# Designing a nanobody against a DUF2237 domain-containing protein

The target was a bacterial DUF2237 domain-containing protein.

Target sequence: MELCMQLNVIGEPLEPCCLDPVTGWMRNGFCDMYEDDVGMHHVCVQVSAEFLEFSKENGNDLTTANEHFPGLKPGDKWCLCTARWMQAFNQDMAPKIFIKSTSIEVLNYIPLPILQQMACDV

Starting nanobody, numbered sequentially rather than by an antibody scheme: QVQLVESGGGLVQAGDSLRLSCAASGRTDSIFIMGWFRQAPGKERERVASIAVLAGKTDYADSVKGRFTISRDNAKRTLYLQMNTLKPEDTAVYYCAALTADLRWYWGQGTQVTVSS

Modelled complex:
């Protein structure tokens, strides 16, 4: 962890999301913020079969592997694009989140009470 | 997938107020940011104001801070821009825009705002 750490949505040092499969915009296991990450891959989620099917049907296929993406299976943790999490939430299909591993930047788009409602680590 | 229709533009005098409206229809469930952009003749389109649909956080271009207010009526799926203390340099076509989860912007047809001195 760097000395100048980024924060999670509860104002504590951001925890890693997952190293297997390795996630994050920079593939460092963290859902940390980078200015060139236009998708804002900041929400650490645990994907379900239902969510993966929903996401595929809505134009965000997370199940098919390619040379830069491992393909996800039910139970995997991943740094999900903030807008894709919101899309799923609006249709009652949002995956559970890890509050401690979700970037504080998400609060610009999603209120904390909603994130707490969907949390599986607090 | 998303249709946006602006209204409320017109010709006004400097110092006047005007309120723009934008009705959103179609796949509105995927919208996460809405905003107002403007384009004056011979200039590039610029962001005027934006709002995060769920959190309500707003952002404004420096040139309009303190004069313009963006707001949204979630029940009616309508975006507003209240424009106070209008100046001739605010003359432009104003566009409603929506950013959807696929990171694609959808645009309205635009409404003309003309501010005479």

All structures and outcomes below were computed with a structural model and remain unverified by experiment.

## CDR1 and CDR2

The first candidate combined D29L and A52N and was predicted to be a large regression from the reference, the best design so far, which here was the starting nanobody. In CDR1, D29 had made a backbone hydrogen bond with target N90 and a hydrogen bond with target Q91. In CDR2, A52 had rested against target Y109. The candidate could not be placed reliably on the target, so its new contacts were unknown. Losing a polar group at 29 or crowding the tyrosine with asparagine could each have been responsible.

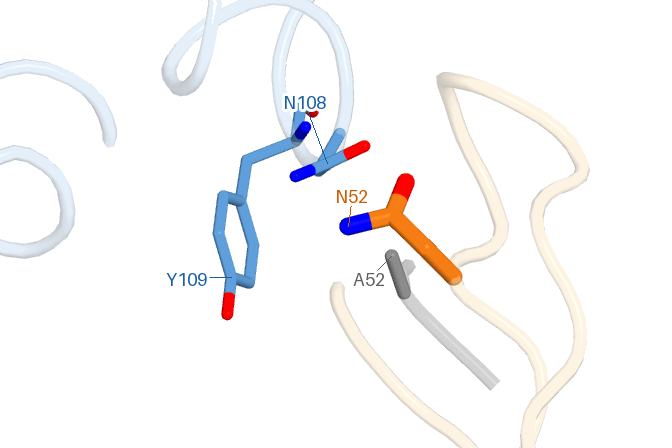
A52N beside target N108 and Y109, with the old side chain in gray, the new one in orange and target residues in blue. Each close-up shows one of several predicted models, with close polar atoms joined by dashes; the text counts only contacts that most of the models share.

With R27L, predicted affinity was similar to that of the reference, which was retained. The CDR1 arginine had hydrogen-bonded to target N58, whereas leucine made no lasting contact. That bond apparently contributed little, as is common where water competes for a flexible polar side chain.

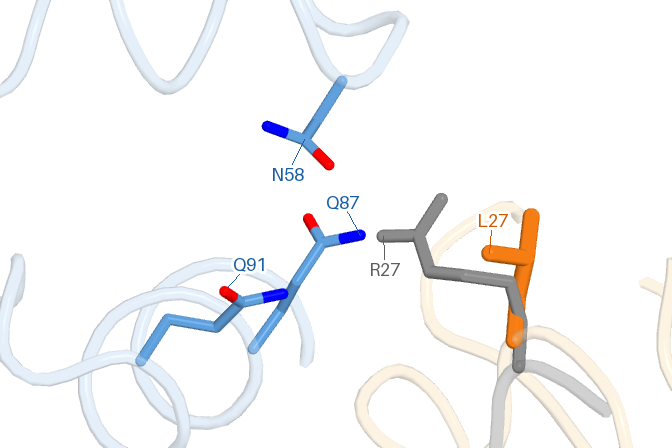
R27L with target N58, Q87 and Q91.

The A55W candidate fell far short of the reference in modelled binding. A55, in CDR2, had formed a backbone-to-backbone hydrogen bond with target Y109 while nestling against Y109 and I110. With tryptophan, no dependable binding geometry emerged. Backbone pairing requires a close approach, which the bulky indole probably prevented.

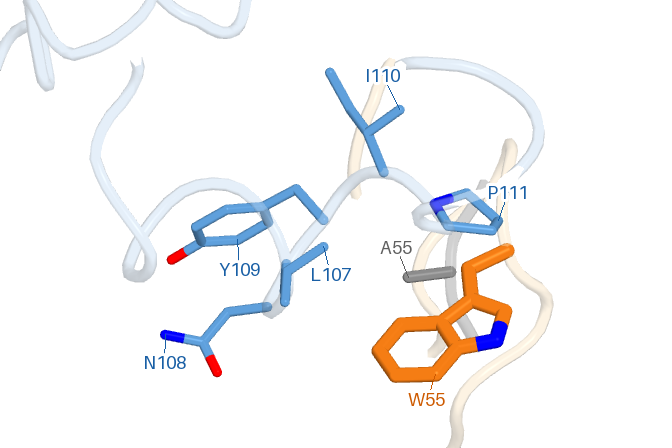
A55W beside the target segment from L107 to P111.

## CDR3 and its neighboring loops

R27N with T100G was a predicted improvement and became the reference. N27 gave up the hydrogen bond to target N58, and CDR3 position 100 had no persistent target contact as either threonine or glycine. Elsewhere, binder F32 gained contacts with target T82 and Y109, while binder D29 lost its bond to target Q91. Glycine may have let the loops settle differently, but neither edit could be credited separately.

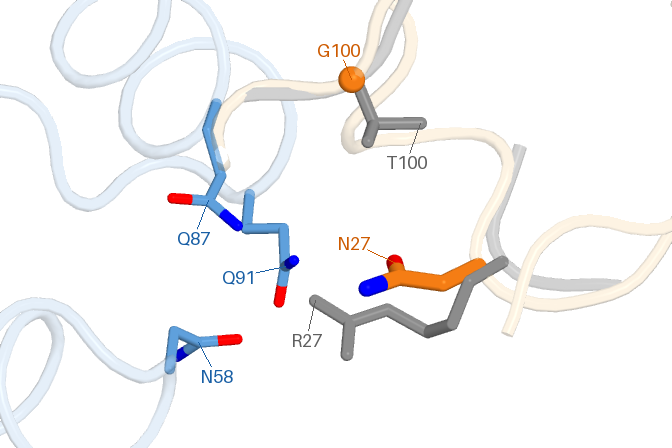
R27N and T100G, with target N58, Q87 and Q91.

For K57I with A101V, computed affinity was far lower than for the reference. K57 in CDR2 had lain against target N108 and hydrogen-bonded to it. A101 in CDR3 had fitted against the target helix at A83 and Q87, with a backbone hydrogen bond to R84. The model found no convincing complex for the candidate. Isoleucine could not supply lysine's side-chain bond, and branched valine may have crowded the helix, so either edit was a plausible cause.

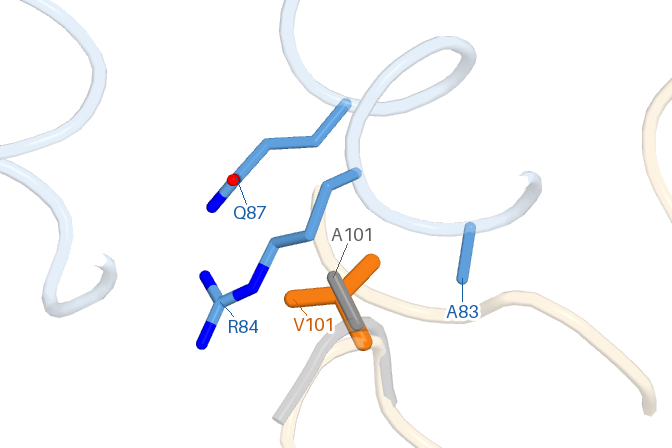
A101V against target A83, R84 and Q87.

The candidate carrying D29N and F32A badly underperformed the reference in predicted binding. Binder D29 had bonded to target N90 through the backbone, and F32, also in CDR1, had covered target M40, T82, A83, M86 and Y109. The new contacts could not be assigned with confidence. Removing an aromatic ring from this largely hydrophobic patch seemed the likelier cause, although the pair did not isolate it.

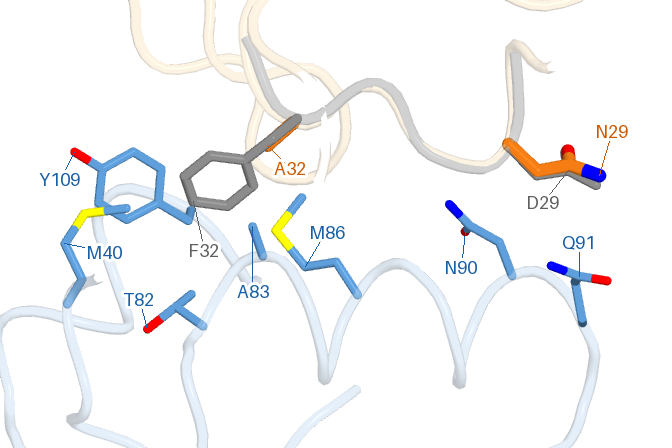
F32A and D29N, with target M40, T82, A83, M86, N90, Q91 and Y109.

L99K improved on the reference in the prediction and was carried forward alongside N27 and G100. Neither leucine nor lysine at this CDR3 position touched the target consistently. Binder A101 gained packing against target R84, while binder F32 lost its contact with target T82. The benefit was presumably indirect, perhaps through the shape of CDR3, but the contacts did not settle the cause.

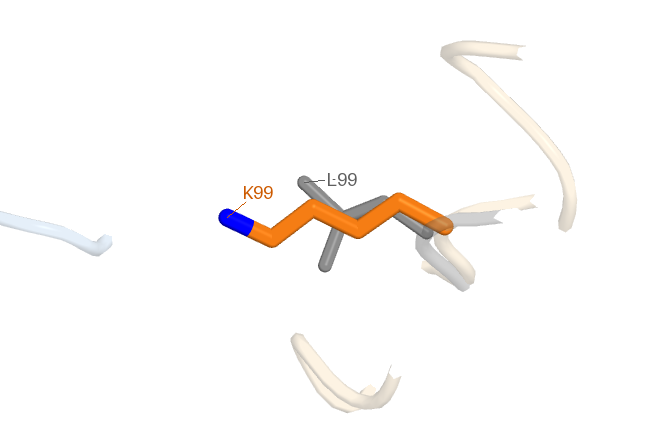
L99K, with no target residue close enough to be drawn.

## The hydrophobic patch and the CDR3 edge

D29E with F32L gave much lower predicted affinity than the reference. Binder E29 kept the backbone bond and packing with target N90 but lost the packing that D29 had by then made with target Q91. Binder L32 still touched target A83, M86 and Y109 but no longer reached M40. Leucine may have filled the patch less completely than phenylalanine, though the longer acidic side chain at 29 could also have contributed.

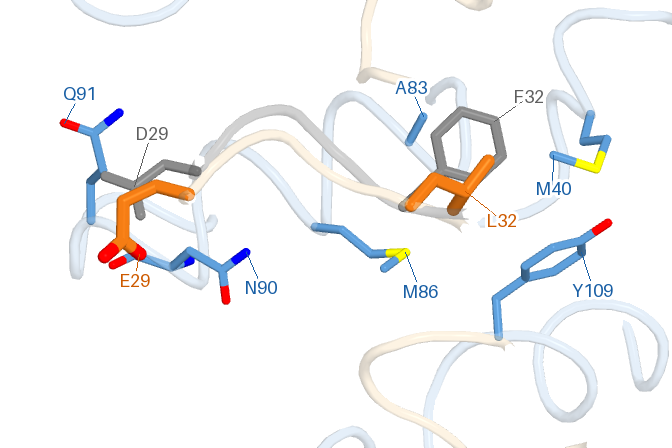
F32L and D29E, with target M40, A83, M86, N90, Q91 and Y109.

The L54F candidate trailed the reference by a wide margin in computed binding. L54 in CDR2 had sat among target M86, I110, P111 and I114. Phenylalanine kept M86, I110 and I114, lost P111, and reached target F89 and N90. The added contacts brought no net benefit, which suggested that this hydrophobic site suited leucine's shape better than a larger, rigid ring.

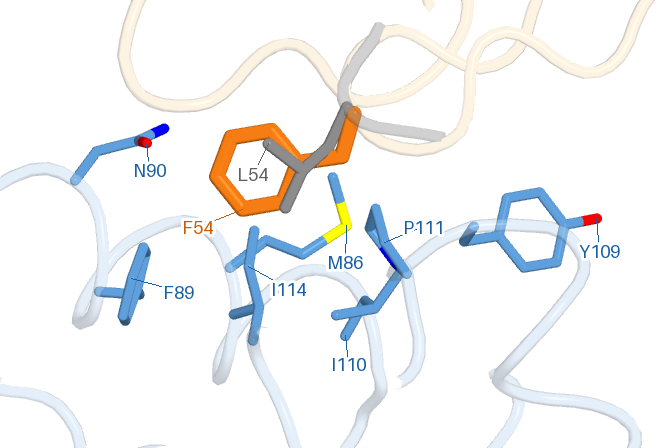
L54F among target M86, F89, N90, Y109, I110, P111 and I114.

L103R was a large predicted step back from the reference. L103 in CDR3 had lain on a target loop at V38 and G39, whereas arginine only grazed target G39, H41 and C81. A long, charged side chain was evidently a poor substitute for leucine on this small nonpolar surface.

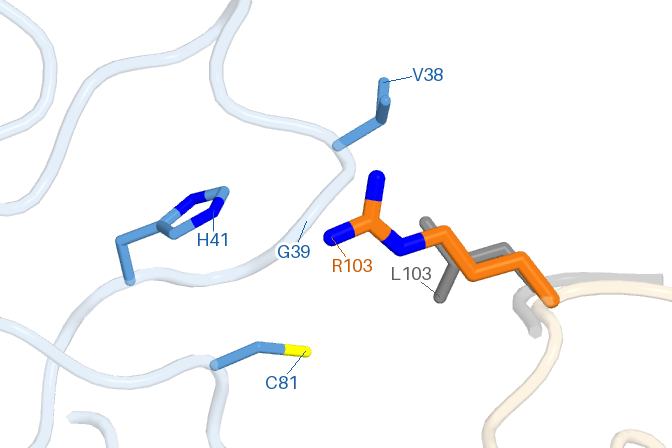
L103R near target V38, G39, H41 and C81.

With F32M, modelled affinity dropped far below that of the reference. Methionine touched the same target residues as phenylalanine, namely M40, A83, M86 and Y109, so the identity of the contacts did not explain the loss. A flat, rigid ring may have packed more tightly than a flexible chain, consistent with the earlier candidates carrying alanine or leucine here.

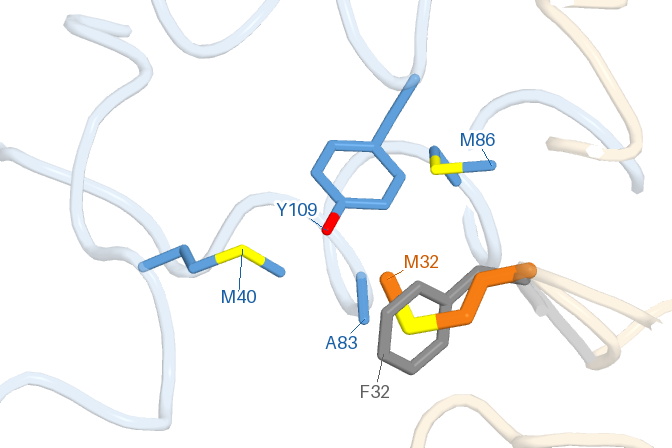
F32M against target M40, A83, M86 and Y109.

The L103K candidate was also expected to bind far less well than the reference. Lysine lost leucine's contact with target V38 and merely brushed G39. Together with the arginine result, this pointed to a preference for compact hydrophobic packing over a positive charge at 103.

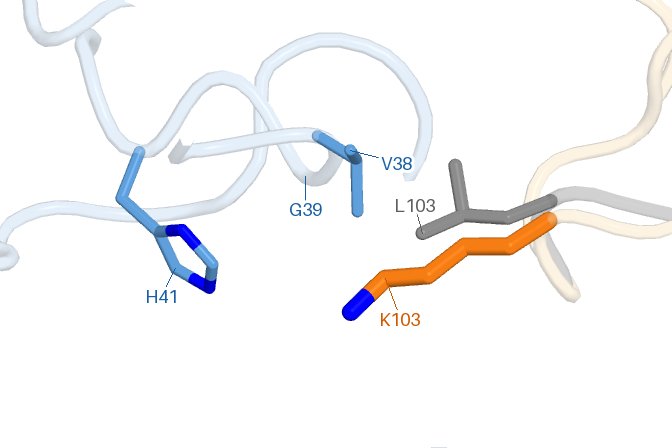
L103K near target V38, G39 and H41.

Combining L54F with L103T produced a severe predicted regression from the reference. The binder's leucines had engaged separate target surfaces, one around M86 and I110 and the other at V38 and G39. With both replaced, no reliable complex was obtained. L54F had already been costly alone, so the effect of the smaller, more polar threonine remained uncertain.

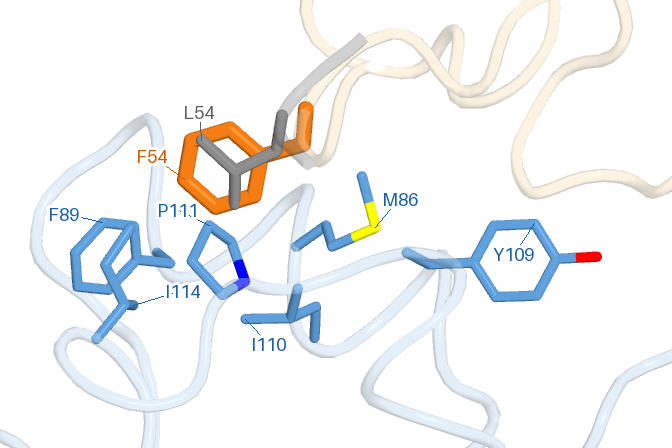
L54F among target M86, F89, Y109, I110, P111 and I114.

For D102W, predicted affinity was much lower than for the reference. D102 in CDR3 had only skimmed target R84, and tryptophan found no stable contact. So slight a contact did not readily explain the loss. The aspartate may have offered a favorable charge near the arginine or supported the loop between binder A101 and L103.

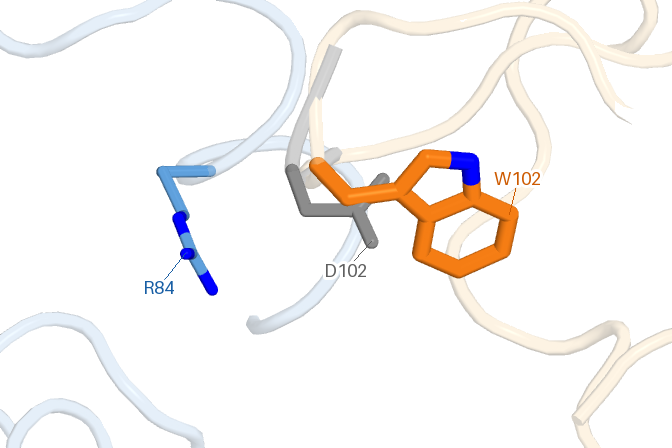
D102W near target R84.

## The CDR2 turn and the CDR1 rim

The candidate with L54F and A55P greatly underperformed the reference in modelled binding. Binder L54 and A55 had together engaged the target stretch from Y109 to I114, and the candidate had no well-defined placement. Proline lacks an amide hydrogen and restricts the backbone, so it may have disturbed the pairing with target Y109. The accompanying L54F, however, was enough to cause a large loss by itself.

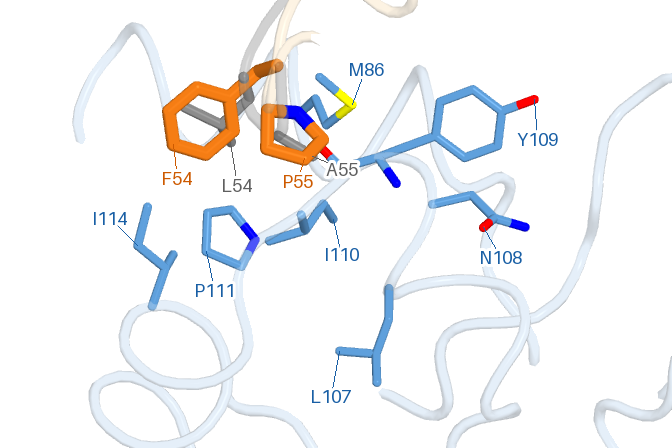
L54F and A55P, with target M86, L107 to P111, and I114.

D29N with I33L was a predicted improvement and became the reference. Binder N29 kept the backbone bond to target N90 and the packing on Q91, but no longer packed on N90. In the same loop, L33 only lightly touched target Y109, where I33 had rested against it. These reduced contacts did not explain the gain, and neither edit was tested alone. The tolerance of N29 here did strengthen the inference that F32A had driven the loss in their earlier pairing.

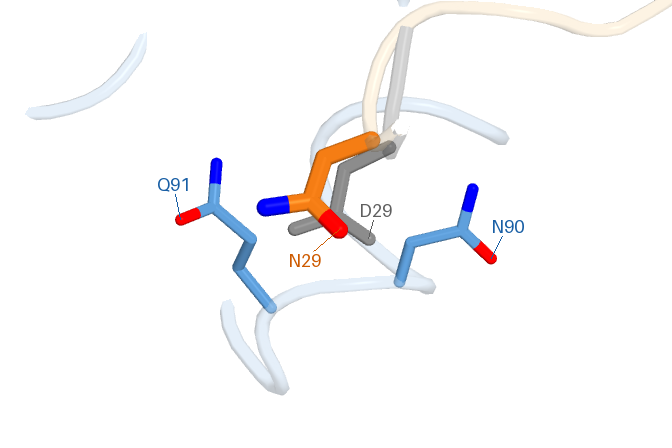
D29N beside target N90 and Q91.

## What the target wants from a binder

The best design carried R27N, D29N, I33L, L99K and T100G. It had a confidently modelled interface and was predicted to bind far better than the starting nanobody.

Final sequence: QVQLVESGGGLVQAGDSLRLSCAASGNTNSIFLMGWFRQAPGKERERVASIAVLAGKTDYADSVKGRFTISRDNAKRTLYLQMNTLKPEDTAVYYCAAKGADLRWYWGQGTQVTVSS

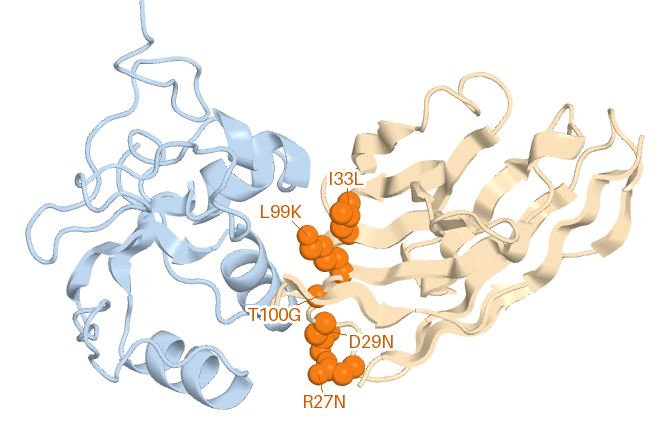
The final complex, with the target in pale blue, the binder in pale orange and the side chains that differ from the start as orange spheres.

The predictions favored keeping the hydrophobic anchors and varying the positions around them. Single edits gave the clearest support for aromatic F32 against target M40, A83, M86 and Y109, for leucine at 54 among target M86, F89, I110, P111 and I114, and for leucine at 103 on target V38 and G39. They also favored a small residue at 55, where the backbone paired with target Y109, and aspartate over tryptophan at 102.

Paired edits gave weaker support for small A52 against target Y109, small A101 against the helix at target A83, R84 and Q87, and a hydrogen-bonding K57 beside target N108. Position 29 accepted aspartate or asparagine, with the backbone bond to target N90 preserved.

The changes to avoid, according to the model, were replacing the ring at 32, adding bulk at 54, 55 or 102, and putting a positive charge at 103. The predicted gains all came from candidates that left the anchors intact and edited the rim or loop positions with no steady target contact.